Mutating an antibody Fv against a DUF4258 domain-containing protein

The target is a DUF4258 domain-containing protein from the Parcubacteria group: MNLKFSIHFQQAIIERDVSIDDLKKVIRNPDNSHSSFGGRQVAQKEVNGKMLEVVYTESITPSGKIEYTIITAYYILNK

The starting Fv has a heavy chain (HC) and a light chain (LC), each numbered sequentially: VH: EVQLQQSGPELVKPGASVKISCKASGYDFTDGRINWVKQSHGKSLEWIGNIRPKYGSTSYNQKFKGKATLTVDKSSTTAYMELRSLTSEDSAVYYCTRRAKYILGFAYWGQGTTLTVSS VL: DIVMTQSHKFMSTSVGDRVSITCKASQDVYIFLAWYQQKPGQSPKLLIYSVSDRHTGVPDRFTGSGSGTDFTFTISSVQAEDLAVYYCQQQDVRSRTFGGGTKLEIK

Predicted structure:
Amino acid sequence: MNLKFSIHFQQAIIERDVSIDDLKKVIRNPDNSHSSFGGRQVAQKEVNGKMLEVVYTESITPSGKIEYTIITAYYILNK
Amino acid sequence: EVQLQQSGPELVKPGASVKISCKASGYDFTDGRINWVKQSHGKSLEWIGNIRPKYGSTSYNQKFKGKATLTVDKSSTTAYMELRSLTSEDSAVYYCTRRAKYILGFAYWGQGTTLTVSS
Amino acid sequence: DIVMTQSHKFMSTSVGDRVSITCKASQDVYIFLAWYQQKPGQSPKLLIYSVSDRHTGVPDRFTGSGSGTDFTFTISSVQAEDLAVYYCQQQDVRSRTFGGGTKLEIK
């Protein structure tokens, strides 16, 4: 899976304790997804008892492969 | 200046427990996490886990769940790692370490604590 | 867990030589790759983070490169003080796995 990370999210992914493998699981097989402004996709999946939300865009590389640009990701509190 | 000062060497018998300390200074102890790393003699480094002093929340490498317990004392700016049910495989040098702001790596390291478990 | 493999446990070199140490990840680690130096009797020291970024105070002779699963750490002109073990590390929050280390010996 071809992933890019925004510069600001590169630090936040570690600080928010977001695993790259869990991020991929959300994109590959979300529990919920919808489109948002600016061509963004919002995907959610429960991972290890927590709901992980990932906001990303898709693009096609010159070689024809899909590239995912991760804008942000975070855990939603479940109460 | 950021410093991580660890407790001295430990010689313990199998089956016992040990508690290693890491005194932090030179920064806001509630910022970031304290990580712990094991280095067995002549072997690579293994990440054990970390703790956020602000909340006391922990994250563990699955290999060390049940072996290591991480705690903090905010008033003394000290992190602790307890290792239980010690065996000779627990003999190692243990480091506390942390990231610097904006650095995607462990920039600050304690001096290490040598643990020897002997029968 | 992501396995980090350094294929050479030992490398022998001479002062002034160029040396390259390789690290292979079992899966893509993107930019989350660091290199450490550990001299005898000392704690590890961060040299390179984010694949290629030198940490403060690290000499220019130390460089990092690579992408995907294949990464290289290079010393452009080895000095006697570079006698150490060198480790790569991937930084995913679940495991933060280190490579097995490469000991650089100087003739």

Every structure and binding outcome here comes from computation, and none from experiment.

What is the binding outcome of HC R to K at position 52, LC F to W at position 32 and LC R to H at position 94? A large predicted reduction. In the starting design, HC R52 hydrogen-bonds to the backbone of target E15, LC F32 rests against target F5, I13 and I20, and LC R94 forms a salt bridge with target D22. The variant cannot be placed reliably, and no single mutation can be blamed. The starting design remains the current lead.

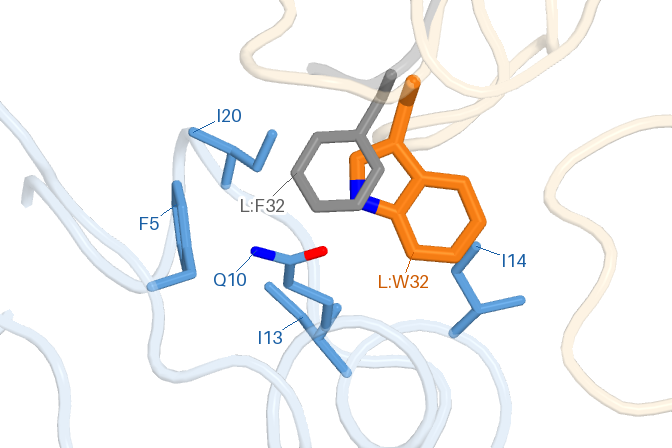
LC F to W at position 32 is overlaid on the earlier pose, with the old side chain gray, the new one orange and target F5, Q10, I13, I14 and I20 blue. These views use one predicted model apiece and draw its polar contacts as dashes; the text follows the consensus of the predictions, so the two can differ.

How is binding affected by HC S to Y at position 59? Negatively, the prediction says. HC S59 only grazes target D17. A bulky ring may fit poorly here, but with the variant's placement uncertain, the contacts do not explain the loss.

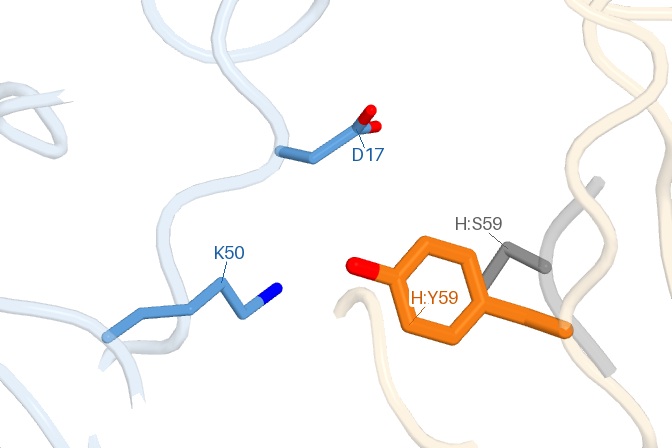
HC S to Y at position 59 is shown with target D17 and K50.

Does the Fv gain or lose affinity with HC R to Y at position 33, LC Y to L at position 30 and LC I to V at position 31? It loses predicted affinity. HC R33 pairs with target D17 and hydrogen-bonds to the backbone of target I14 and E15. LC Y30 lies against target L3, F5, I20 and K24, while LC I31 touches target Q10. No dependable structure emerges, though removing a charge and shrinking two packing residues could each contribute.

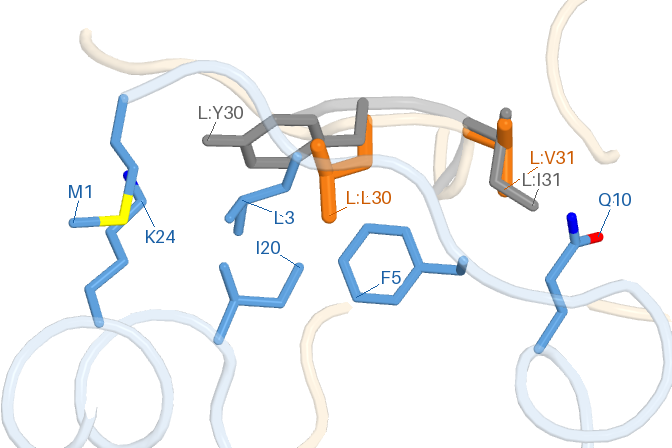
LC Y to L at position 30 and I to V at position 31 are overlaid on the earlier pose beside target L3, F5, Q10 and I20.

What comes of LC Y to R at position 30 alone? A large reduction in predicted binding. Besides covering a mostly nonpolar patch, LC Y30 hydrogen-bonds to the backbone of target M1. The variant finds no convincing placement, but a positive charge probably suits neither that patch nor the nearby target K24.

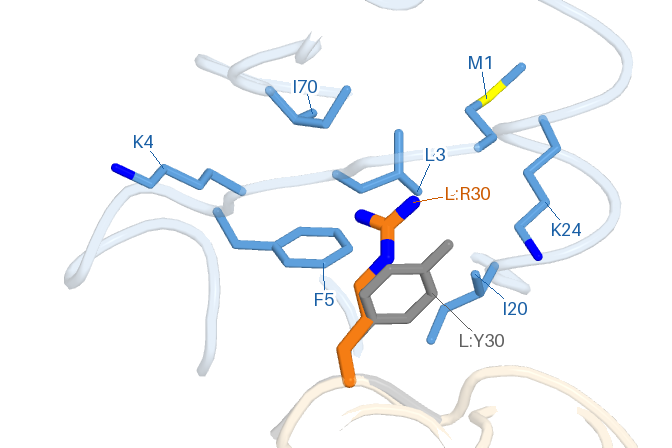
LC Y to R at position 30 is overlaid on the earlier pose beside target M1, L3, F5, I20 and K24.

How does binding respond to HC Y to F at position 102, LC Y to W at position 30 and LC V to G at position 93? Very negatively, as computed. In the current lead, HC Y102 touches target Q11, and LC V93 sits against the target loop at D17, V18 and S19. Tryptophan may be too large for the LC Y30 site, but the new contacts are unknown and the three effects cannot be separated.

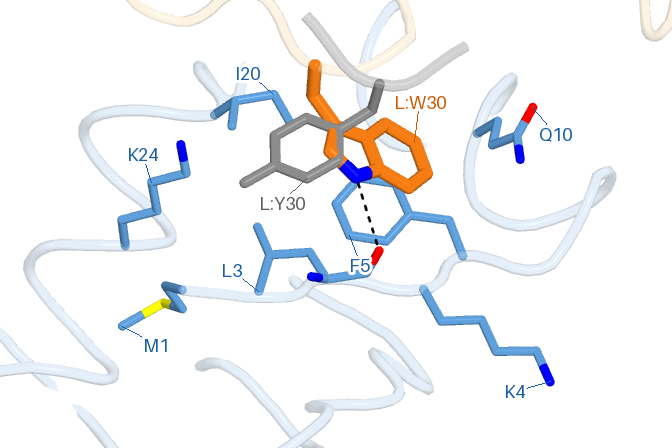
LC Y to W at position 30 is shown with target M1, L3, F5, I20 and K24.

Is affinity gained or lost with HC L to S at position 104, LC Y to K at position 30 and LC D to A at position 92? Predicted affinity falls sharply. HC L104 only brushes the target helix at Q10, Q11 and I14, while LC D92 hydrogen-bonds to the backbone of target I20. Lysine may share arginine's trouble at LC position 30, although there is no trustworthy structure to check.

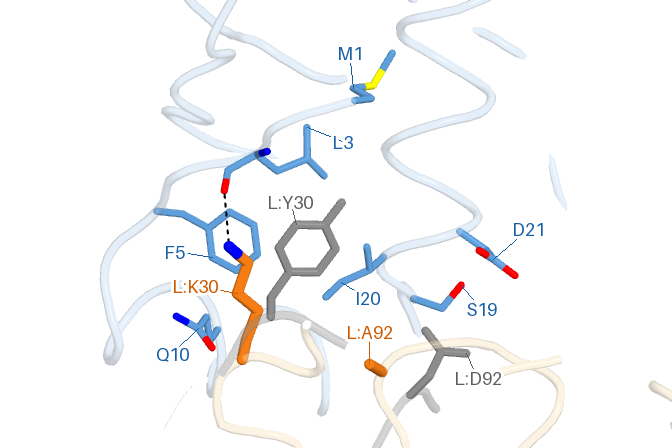
LC Y to K at position 30 and D to A at position 92 are shown with target L3, F5, S19, I20 and D21.

What is the outcome of HC R to K at position 99, LC Y to D at position 30 and LC R to A at position 94? A large reduction in modelled binding, with no settled placement. HC R99 leans on target I14 in the current lead. Aspartate cannot supply the LC Y30 ring, and alanine cannot pair with target D22, so either loss could matter. The starting design is still the current lead.

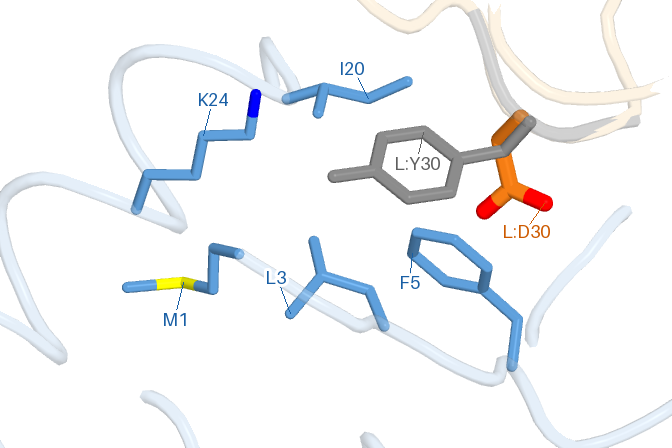
LC Y to D at position 30 is overlaid on the earlier pose beside target M1, L3, F5, I20 and K24.

How is binding affected by HC R to S at position 52, HC R to T at position 99 and LC V to G at position 93? Positively, in the prediction. HC S52 gives up the bond to target E15, and HC T99 keeps contact with target I14. LC G93 trades valine's packing for a backbone-to-backbone hydrogen bond with target V18, perhaps because glycine lets the loops approach closely.

Elsewhere, target D17 gains a hydrogen bond from HC S59 and a salt bridge from LC R96, although LC D92 now sits near the like-charged target D21. No mutation earns the credit alone, and all three carry forward into the new current lead.

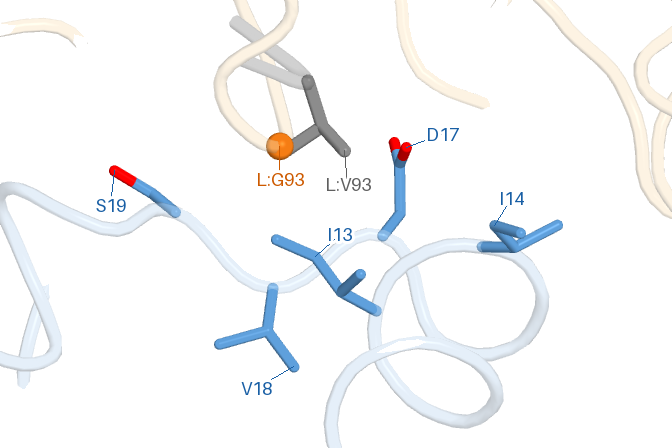
LC V to G at position 93 is shown with target I13, I14, D17, V18 and S19.

Does HC L to Y at position 104 raise or lower affinity? It lowers predicted affinity. Leucine touches target Q10 and I14 in the current lead. Tyrosine keeps both, reaches target I13 and hydrogen-bonds to the backbone of target Q10 and Q11. However, the bond between LC G93 and target V18 disappears, suggesting that extra local contact can unsettle the fit elsewhere.

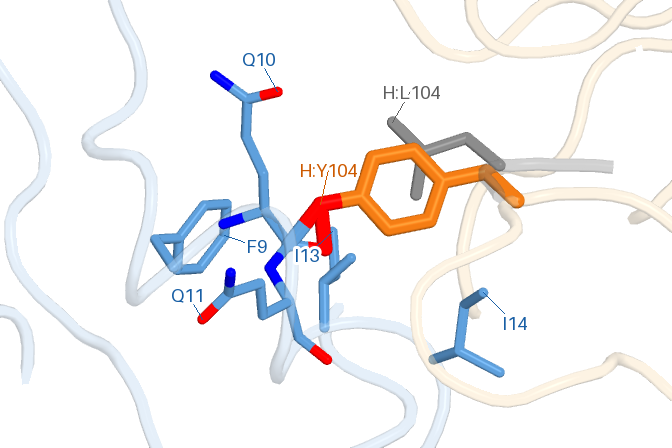
HC L to Y at position 104 is shown with target Q10, Q11, I13 and I14.

What does HC Y to M at position 102 do to binding? No meaningful shift is predicted. Methionine keeps the packing against target Q11 and adds target I7, but the hydrogen bond to Q11 goes. The bond from LC G93 to target V18 also goes, so losing it is not always costly. The current lead keeps tyrosine.

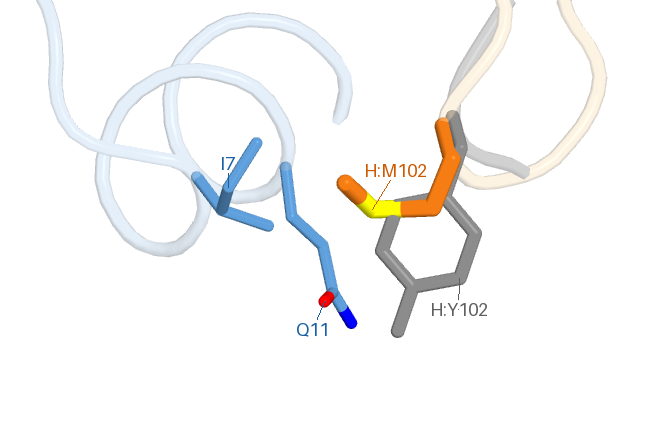
HC Y to M at position 102 is shown with target I7 and Q11.

How is binding affected by three LC mutations, I to Q at position 31, F to M at position 32 and R to H at position 96? Very negatively, by prediction. LC Q31 loses isoleucine's hold on target F5 and Q10, and LC H96 loses the salt bridge to target D17. LC M32 retains phenylalanine's partners and adds target Q10 and I14. A flexible chain may be a poor substitute for a rigid ring, but the other losses could equally be responsible.

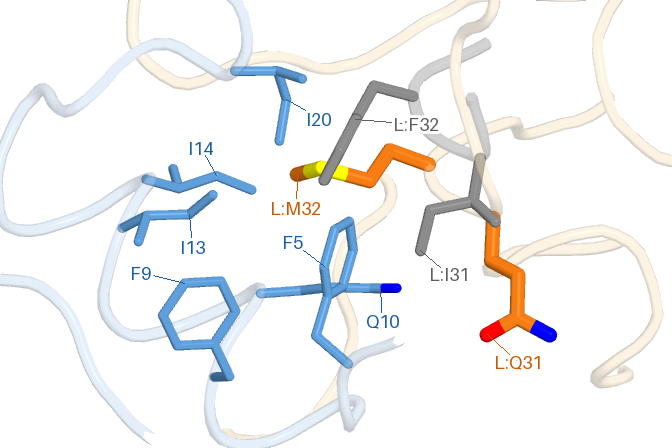
LC F to M at position 32 and I to Q at position 31 are shown with target F5, Q10, I13, I14 and I20.

Does the Fv gain or lose affinity with HC R to N at position 33, LC I to M at position 31 and LC D to V at position 92? It loses computed affinity. HC N33 swaps contact with target D17 for a hydrogen bond to the backbone of target E15. LC M31 keeps target F5 but drops Q10. LC V92 holds target I20 but releases S19, and LC G93 loses its bond to target V18. Removing the like charge near target D21 apparently does not offset the rest.

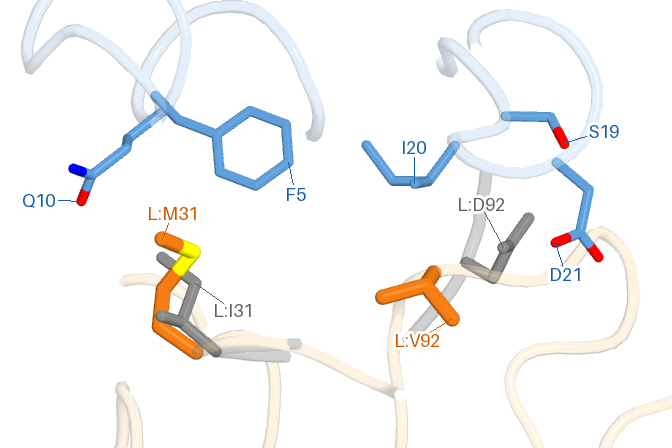
LC D to V at position 92 and I to M at position 31 are shown with target F5, Q10, S19, I20 and D21.

What is the binding outcome of HC Y to L at position 102? No meaningful predicted shift, so the current lead stands. Leucine still rests on target Q11, without the hydrogen bond, and HC D31 comes near the similarly charged target E15. Together with the methionine round, this suggests that the ring is dispensable here.

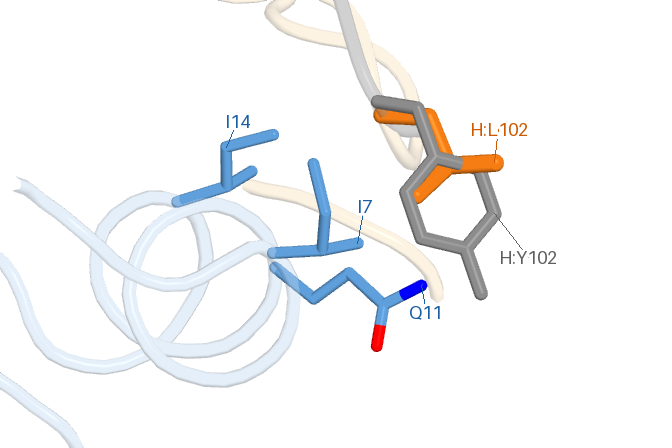
HC Y to L at position 102 is shown with target I7, Q11 and I14.

How is binding affected by HC S to N at position 59? Hardly at all, as modelled. Asparagine preserves serine's hydrogen bond to target D17 and adds some packing. Other changes may cancel out: LC Y30 gains a hydrogen bond to target K24, for example, while LC I31 leaves target F5. Serine stays in the current lead.

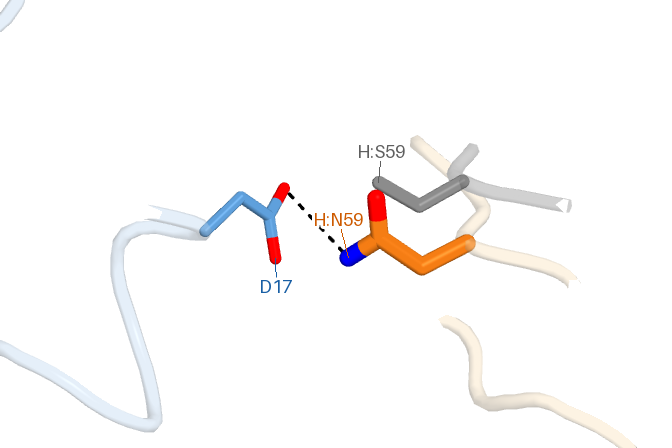
HC S to N at position 59 is shown with target D17.

Is affinity gained or lost with LC Y to D at position 30 alone? A great deal of predicted affinity is lost, and the binding arrangement becomes uncertain. This round isolates a mutation previously tried in combination. A short, charged side chain probably cannot cover target L3, F5 and I20 as tyrosine does, and it is costly to pull out of water.

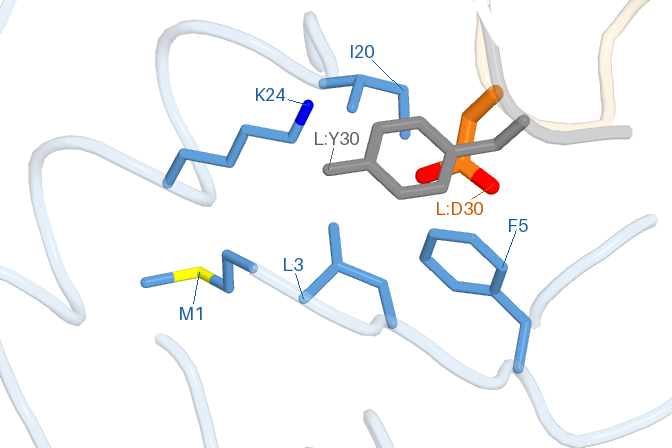
LC Y to D at position 30 is shown with target M1, L3, F5, I20 and K24.

What comes of LC Y to V at position 30? A large reduction in expected binding, again without a reliable structure. Being nonpolar is apparently not enough. Valine likely lacks the reach to span the patch, and it has no hydroxyl to offer the backbone of target M1.

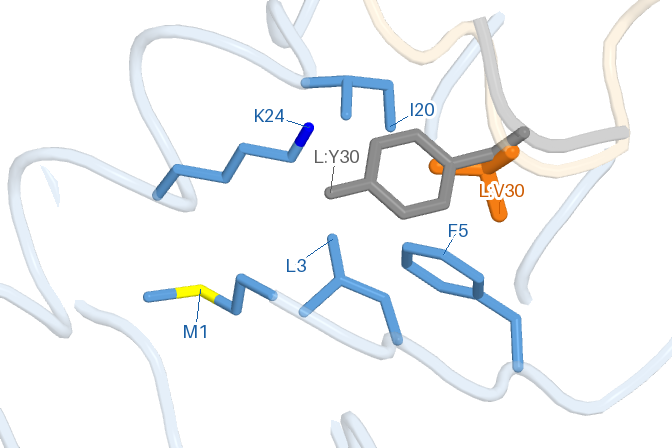
LC Y to V at position 30 is shown with target M1, L3, F5, I20 and K24.

How does binding respond to HC N to Y at position 50? Positively, the computation says. Asparagine scarcely reaches target D17, whereas tyrosine lies against it and hydrogen-bonds to it, while HC S59 lets go. HC R33 regains its salt bridge with target D17 and its bond to the backbone of target I14. LC Q91 meets target I14, and the charge of LC D92 no longer crowds target D21, though LC I31 leaves target F5. The longer side chain seems to organize the contacts around target D17, and it joins the current lead.

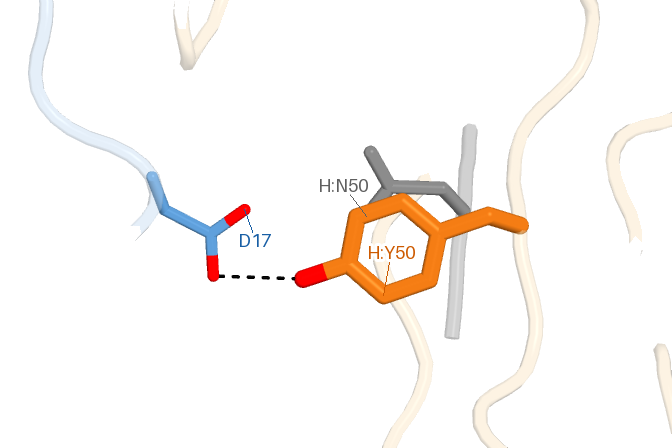
HC N to Y at position 50 is shown with target D17.

Does LC G to L at position 93 raise or lower affinity? It lowers predicted affinity greatly. Leucine presses against target I13 and V18 in place of glycine's backbone hydrogen bond. Some packing is gained elsewhere, but HC R33 loses its bond to target I14, HC Y50 its packing against target D17, and LC F32 its contact with target I13. The added bulk probably pushes neighboring contacts out of alignment, and glycine stays.

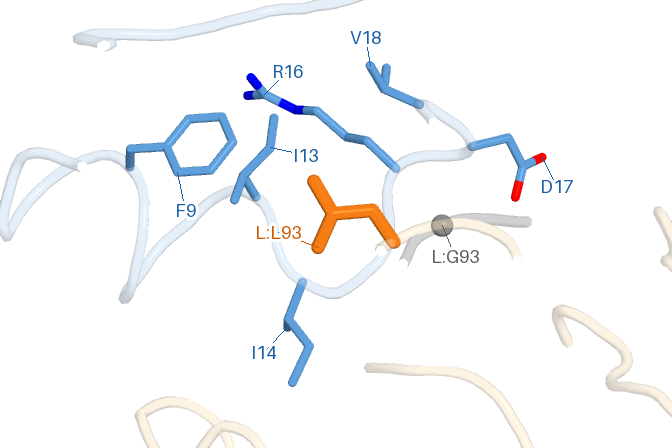
LC G to L at position 93 is shown with target I13, I14, D17 and V18.

The best design overall carries HC N to Y at position 50, HC R to S at position 52, HC R to T at position 99 and LC V to G at position 93. It is predicted to bind far better than the start, with moderate confidence in the modelled interface.

Its sequence is: VH: EVQLQQSGPELVKPGASVKISCKASGYDFTDGRINWVKQSHGKSLEWIGYISPKYGSTSYNQKFKGKATLTVDKSSTTAYMELRSLTSEDSAVYYCTRTAKYILGFAYWGQGTTLTVSS VL: DIVMTQSHKFMSTSVGDRVSITCKASQDVYIFLAWYQQKPGQSPKLLIYSVSDRHTGVPDRFTGSGSGTDFTFTISSVQAEDLAVYYCQQQDGRSRTFGGGTKLEIK

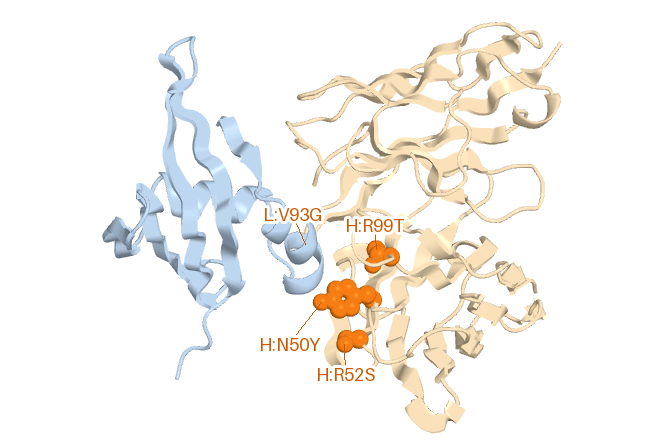
The whole final complex is shown with the target pale blue, the binder pale orange and the side chains that differ from the start as orange spheres.

The predictions most clearly favor tyrosine at LC position 30, covering target L3, F5 and I20 and hydrogen-bonding to target M1 and K24. LC I31 and F32 extend the packing to target Q10 and I13, though neither is tested alone. Along the target stretch from V18 to D22, they favor glycine at LC position 93 for a close backbone approach. Its neighbors, changed only in combinations, supply polar contacts: LC D92 bonds to the backbone of target I20, and LC R94 pairs with target D22. Around target D17, they favor a far-reaching hydrogen-bond donor, HC Y50, alongside the positive HC R33.

HC position 102 accepts methionine or leucine, and HC position 59 accepts asparagine, with little predicted change. The predictions disfavor charged or small side chains at LC position 30, bulk at LC position 93, and tyrosine at HC position 59 or 104. Overall, they favor side chains that let the nonpolar patch, the loop backbone and D17 of the target all be engaged at once.